# A nanobody against an archaeal helix-turn-helix protein

The target is a helix-turn-helix type 11 domain-containing protein from an uncultured archaeon, possibly just one domain of it: MRRSSLDIKKAILTVLKKEGEVSLRELDIKVNTNYKTIREQVKELEFFKQVEIIKHEKSEKTGRPFTSVKLTE

The starting binder is a nanobody (VHH): EVQLVESGGGVVQPGGSLRLSCAASGSISSNYLMAWYRQAPGKQRELVALIDSNGRAVSADSVKGRFTISRVNAKDTVYLQMNSLRPEDTALYYCYMLQLTKSSLSEYWGQGTLVTVSS

In silico complex, binder last:
Amino acid sequence: MRRSSLDIKKAILTVLKKEGEVSLRELDIKVNTNYKTIREQVKELEFFKQVEIIKHEKSEKTGRPFTSVKLTE
Amino acid sequence: EVQLVESGGGVVQPGGSLRLSCAASGSISSNYLMAWYRQAPGKQRELVALIDSNGRAVSADSVKGRFTISRVNAKDTVYLQMNSLRPEDTALYYCYMLQLTKSSLSEYWGQGTLVTVSS
């Protein structure tokens, strides 16, 4: 049985609830889908005000920009 | 605990319209998503439309432009307005709620209401 988009949303929310703020890359790995799908599902969750998308200008590790996600307060 | 009760299913000719209702009752949080799913014979269950507690809504591509999910303010009742119905829309339609609190994610399913589109 293939996961529905809502099943993927549930998985995203579960990860964020357990771990707090998580990068898009890490979220893709933990939800075990693909990057296009994770970006699409996160954007839809943002539309529903369930998550915030946070753009960071500079990573402590790489010095490059990255995007993370957390549950809306 | 939340209970979901669907109504409004029936038999209709191609091109016709139906409106499905789903009434939610019980311990409902201020933060939830409600959805309509459908399952046709021999097919996998598919998401049809989503709406949040504030009325923000999306429909699946397969029904975009024909089906609209909506809700009434002050009530936890959602509707699915189904227009320009086609035989392939024949399915059992389920109401679903994903309730979000700081401590939990909870899922609830209705029993389903049958929609038959035939000449």

The site has two main parts. One target helix presents L6, K9, K10, L13, T14 and K17, mixing leucines with lysines. Another carries E44, L45 and the aromatic pair F47 and F48, then gives way to a loop with K49 and Q50. The binder meets this surface with its framework and its three binding loops, CDR1 to CDR3. Numbering runs sequentially along each chain and follows no antibody scheme.

Each trial makes swaps in the template, the best design so far. The structures, and every verdict on whether a swap helps, hurts or changes nothing, come from computation rather than measurement.

## Three loops across the site

Problem: What does N31E, in the binder's CDR1, do?

Solution: It is predicted to bind far more weakly. N31 hydrogen-bonds to target Q50, whereas the variant cannot be placed reliably. Glutamate is longer, charged and lacks the amide's hydrogen-bond donor, so it may be unable to keep that link.

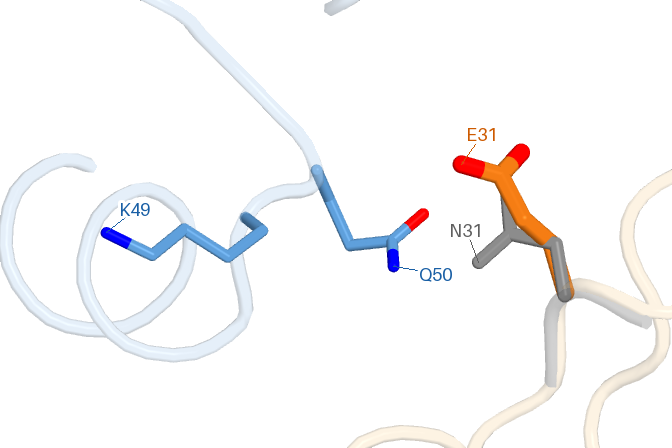
N31E near target K49 and Q50, overlaid on the template's pose, with the old side chain gray, the new one orange and target residues blue. The close-ups each come from a single predicted structure, whose polar contacts are dashed; the text goes by what most predictions agree on, which may be fewer bonds.

Problem: How does L50A in CDR2 fare together with S103D in CDR3?

Solution: The pair ranks far worse. Binder L50 rests against target L6, K9 and F48, while S103 only grazes target K17. The variant's contacts are uncertain. Alanine plausibly leaves a hydrophobic gap, but the two effects cannot be separated.

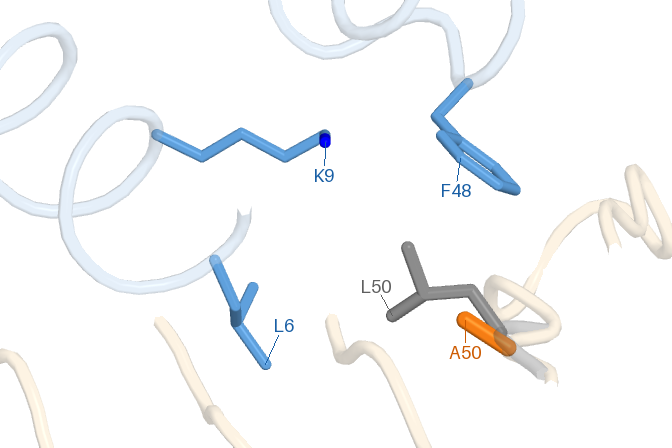
L50A overlaid on the template's pose, with target L6, K9 and F48.

Problem: What follows from L105W in CDR3?

Solution: A large predicted loss follows. The leucine lies against target L13 and T14, and no dependable arrangement emerges with tryptophan. Its rigid double ring may be too bulky for this stretch of helix.

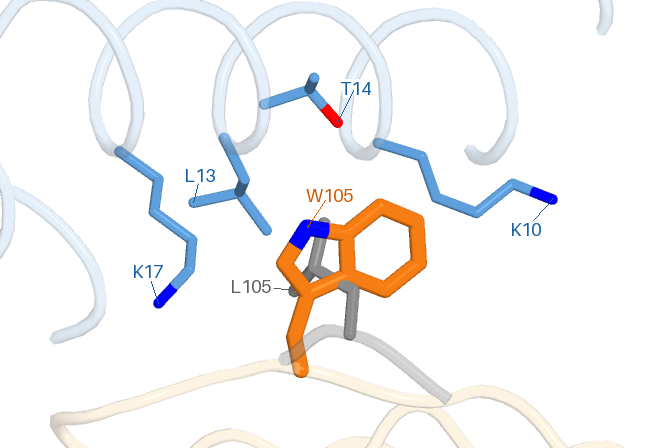
L105W beside target K10, L13, T14 and K17.

Problem: What about R56K, which keeps a positive charge in CDR2?

Solution: This is expected to be a much weaker binder. R56 lies along target F47, F48 and K49, but the lysine variant has no clear placement. Arginine's flat guanidinium group may suit the aromatic surface in a way that charge alone cannot.

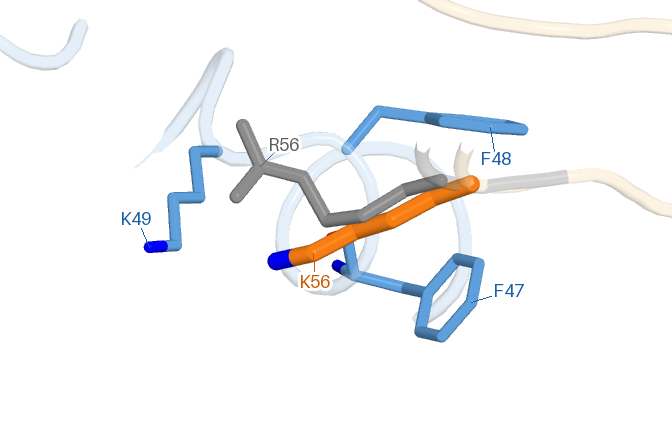
R56K beside target F47, F48 and K49.

Problem: And if the swap is the uncharged R56M?

Solution: It also ranks far worse, and what replaces arginine's contacts is unresolved. Methionine often sits well against aromatic rings, so the result suggests that a long, greasy chain is not enough here.

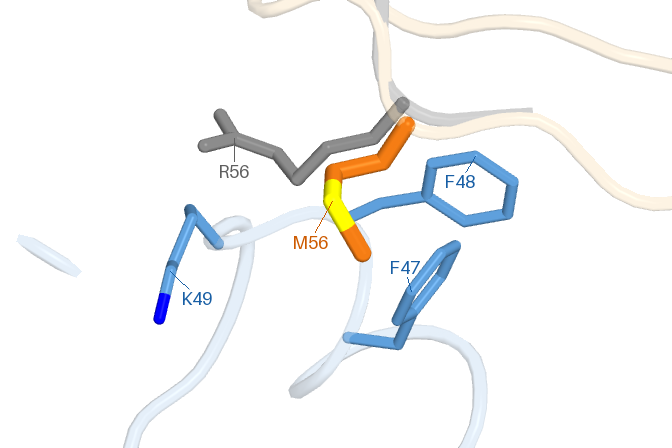
R56M overlaid on the template's pose, with target F47, F48 and K49.

Problem: Back in CDR1, how does N31S compare?

Solution: Predicted binding falls sharply, with no trustworthy model of the complex. Serine can form hydrogen bonds but may be too short to reach target Q50. Taken with N31E, this points to a need for asparagine's particular geometry.

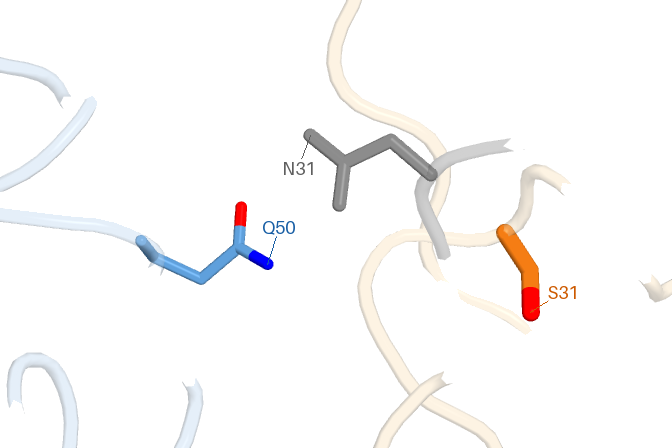
N31S overlaid on the template's pose, with target Q50.

## CDR2 and the aromatic pair

Problem: What happens with L50I, a swap between isomers?

Solution: The design is predicted to bind more tightly, and I50 joins the template. It keeps leucine's contacts with target L6 and F48 and gives up K9. Branching nearer the backbone may fit those hydrophobic neighbours better, though the contacts alone do not explain the gain.

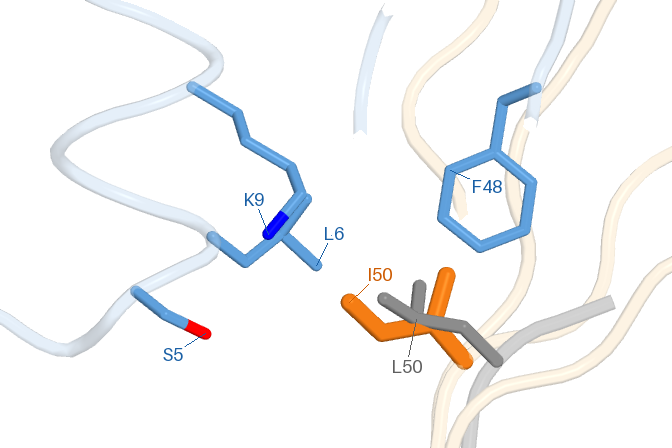
L50I among target S5, L6, K9 and F48.

Problem: Farther along CDR2, what does V58K bring?

Solution: It brings a predicted loss, so V58 stays. Valine touches target F47 and F48; lysine keeps both and also reaches E44, without a modelled salt bridge. The added contact may not repay the cost of confining a flexible, charged chain.

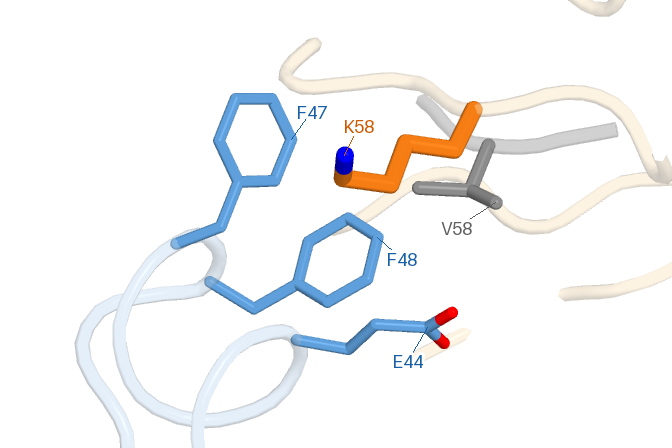
V58K beside target E44, F47 and F48.

Problem: How does R56M behave now that the template carries I50?

Solution: Again it ranks far worse. Arginine's fit along target F47, F48 and K49 gives way to an uncertain pose, so the preference for arginine holds with either isomer at binder position 50.

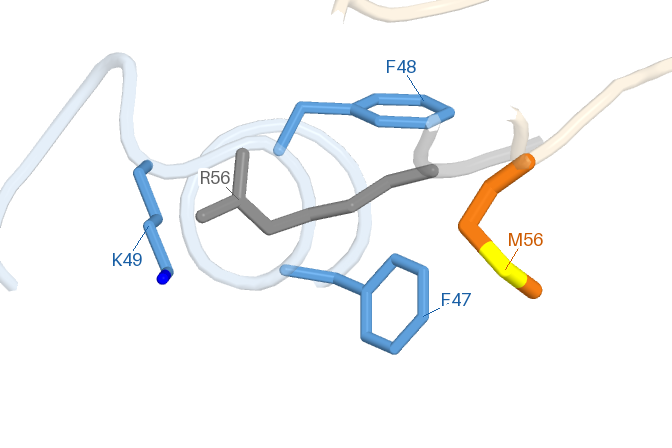
R56M beside target F47, F48 and K49.

## CDR3 and its neighbours along the lysine-rich helix

Problem: What is the effect of two CDR3 swaps, L98R and S104N?

Solution: The variant is expected to bind far more weakly. Binder L98 leans on target K10 and S104 skims K17, while the new residues cannot be located with confidence. Arginine may be repelled by the target's lysines, although S104N could contribute.

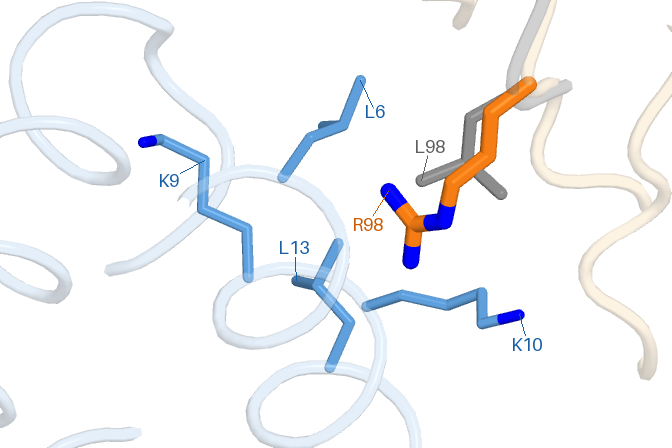
L98R overlaid on the template's pose, with target L6, K9, K10 and L13.

Problem: Where does A57V in CDR2, combined with L100W in CDR3, rank?

Solution: It ranks far below the template. Binder A57 only brushes target F47 and F48, and L100 meets target L13. Both swaps add bulk, so crowding is plausible, but without a reliable structure or separate trials neither can be blamed.

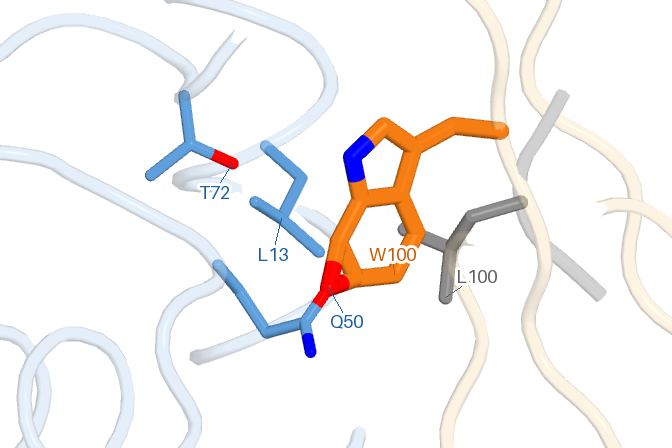
L100W near target L13, Q50 and T72.

Problem: What comes of Y96F, which removes a hydroxyl from CDR3?

Solution: The result is a predicted loss. Both rings sit against target L6, so the contacts offer no explanation for the preference for tyrosine.

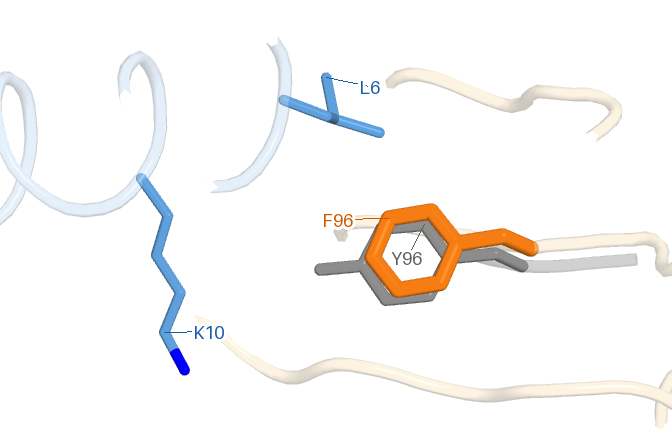
Y96F beside target L6 and K10.

Problem: How do N31Y in CDR1 and I50N in CDR2 perform together?

Solution: They are expected to make a much weaker binder, whose pose is unclear. Tyrosine replaces the amide that bonds to target Q50, and asparagine puts a polar group where isoleucine meets target L6 and F48. Either could account for the loss.

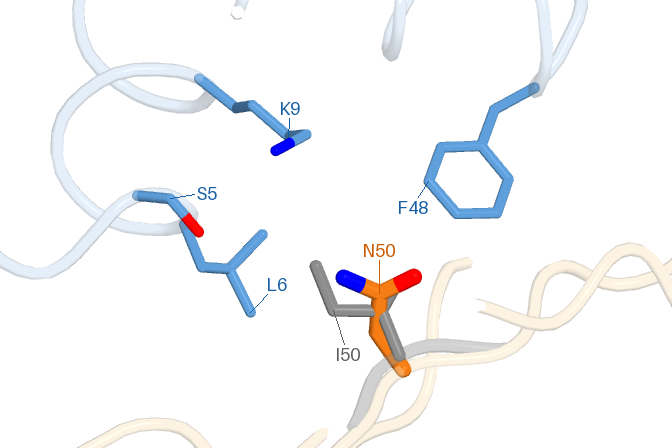
I50N overlaid on the template's pose, with target S5, L6, K9 and F48.

Problem: Returning to CDR3, what does L105I do?

Solution: It gives a predicted gain and is carried forward with I50. Leucine touches target L13 and T14; isoleucine adds K10 and K17, and binder L100 now reaches target Q50. Unlike tryptophan, this compact shape seems to nestle along the helix, perhaps against the lysines' hydrocarbon stems.

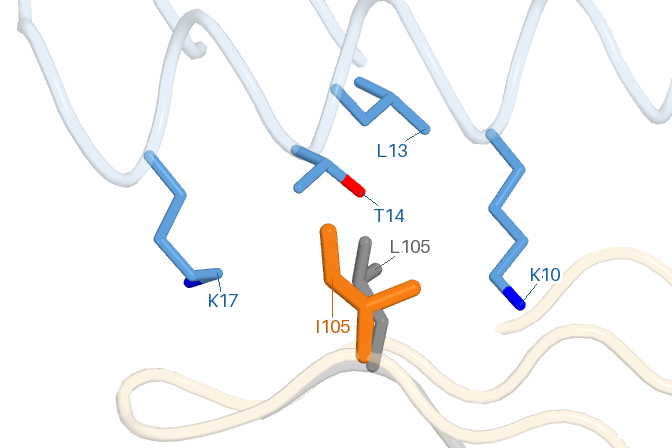
L105I beside target K10, L13, T14 and K17.

## The surface between the helices

Problem: What happens when L33F in CDR1 accompanies V58K in CDR2?

Solution: The pair is predicted to bind more tightly, and both enter the template. Binder L33 touches only target F48, whereas F33 spans L6, L45, F48 and Q50. K58 again adds target E44 to F47 and F48, while binder L100 loses Q50. Since V58K alone ranks worse on an earlier template, the ring bridging both helices is the likelier source of the gain.

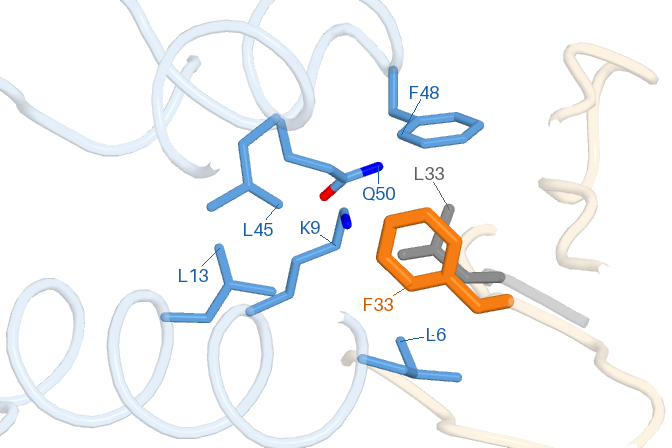
L33F among target L6, L13, L45, F48 and Q50.

Problem: What do A57T in CDR2 and L100I in CDR3 change?

Solution: Predicted binding stays about the same, and neither swap is kept. Like the residues they replace, T57 grazes target F47 and F48, and I100 meets target L13. Binder L47 gains contact with target S4 as binder K58 leaves the aromatic pair, shifts that may offset each other.

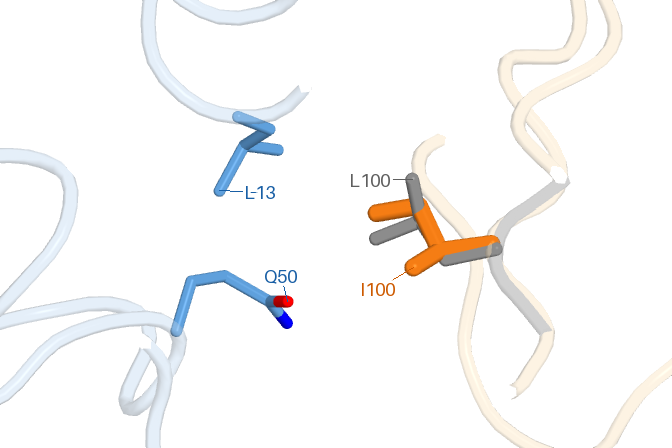
L100I near target L13 and Q50.

Problem: What does F33L do in CDR1 with K58 left in place?

Solution: It ranks far worse, so F33 stays. Leucine retains target F48 but loses L6, L45 and Q50, and a contact gained between binder Y37 and target L6 does not compensate. This single swap isolates phenylalanine's contribution to the template.

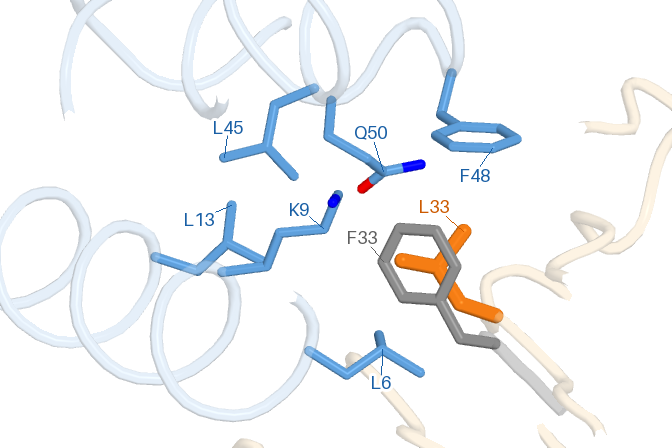
F33L among target L6, L13, L45, F48 and Q50.

## The whole interface

The best design carries L33F, L50I, V58K and L105I: EVQLVESGGGVVQPGGSLRLSCAASGSISSNYFMAWYRQAPGKQRELVAIIDSNGRAKSADSVKGRFTISRVNAKDTVYLQMNSLRPEDTALYYCYMLQLTKSSISEYWGQGTLVTVSS

It ranks far better than the starting nanobody, and its interface is predicted with confidence.

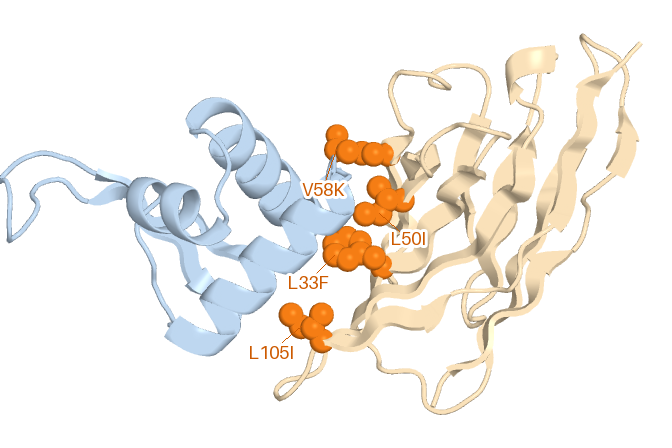
The final complex, with the target pale blue, the binder pale orange and the side chains that differ from the start as orange spheres.

What does this target want from a binder? The predictions favor closely fitted hydrophobic side chains: phenylalanine at binder position 33 to span the helices, isoleucine at 50 against target L6 and F48, and isoleucine at 105 along target K10, L13, T14 and K17. Around these, they favor keeping binder N31 for its hydrogen bond to target Q50, R56 against the aromatic pair, and Y96 beside target L6. Binder K58 is carried along without evidence that it helps by itself.

Other modelled contacts go untested. Binder E107 forms a salt bridge with target K10, the backbone of T101 and K102 hydrogen-bonds to target K17, and D52 lies against target F48. In the framework, Y37 hydrogen-bonds to target S4 and L47 meets target L6.

The predictions argue against tryptophan at binder position 105, lysine or methionine at 56, glutamate or serine at 31, phenylalanine at 96 and a return to leucine at 33. Less firmly, because those swaps come in pairs, they also discourage a small or polar residue at 50, a positive charge at 98 and a bulky ring at 100.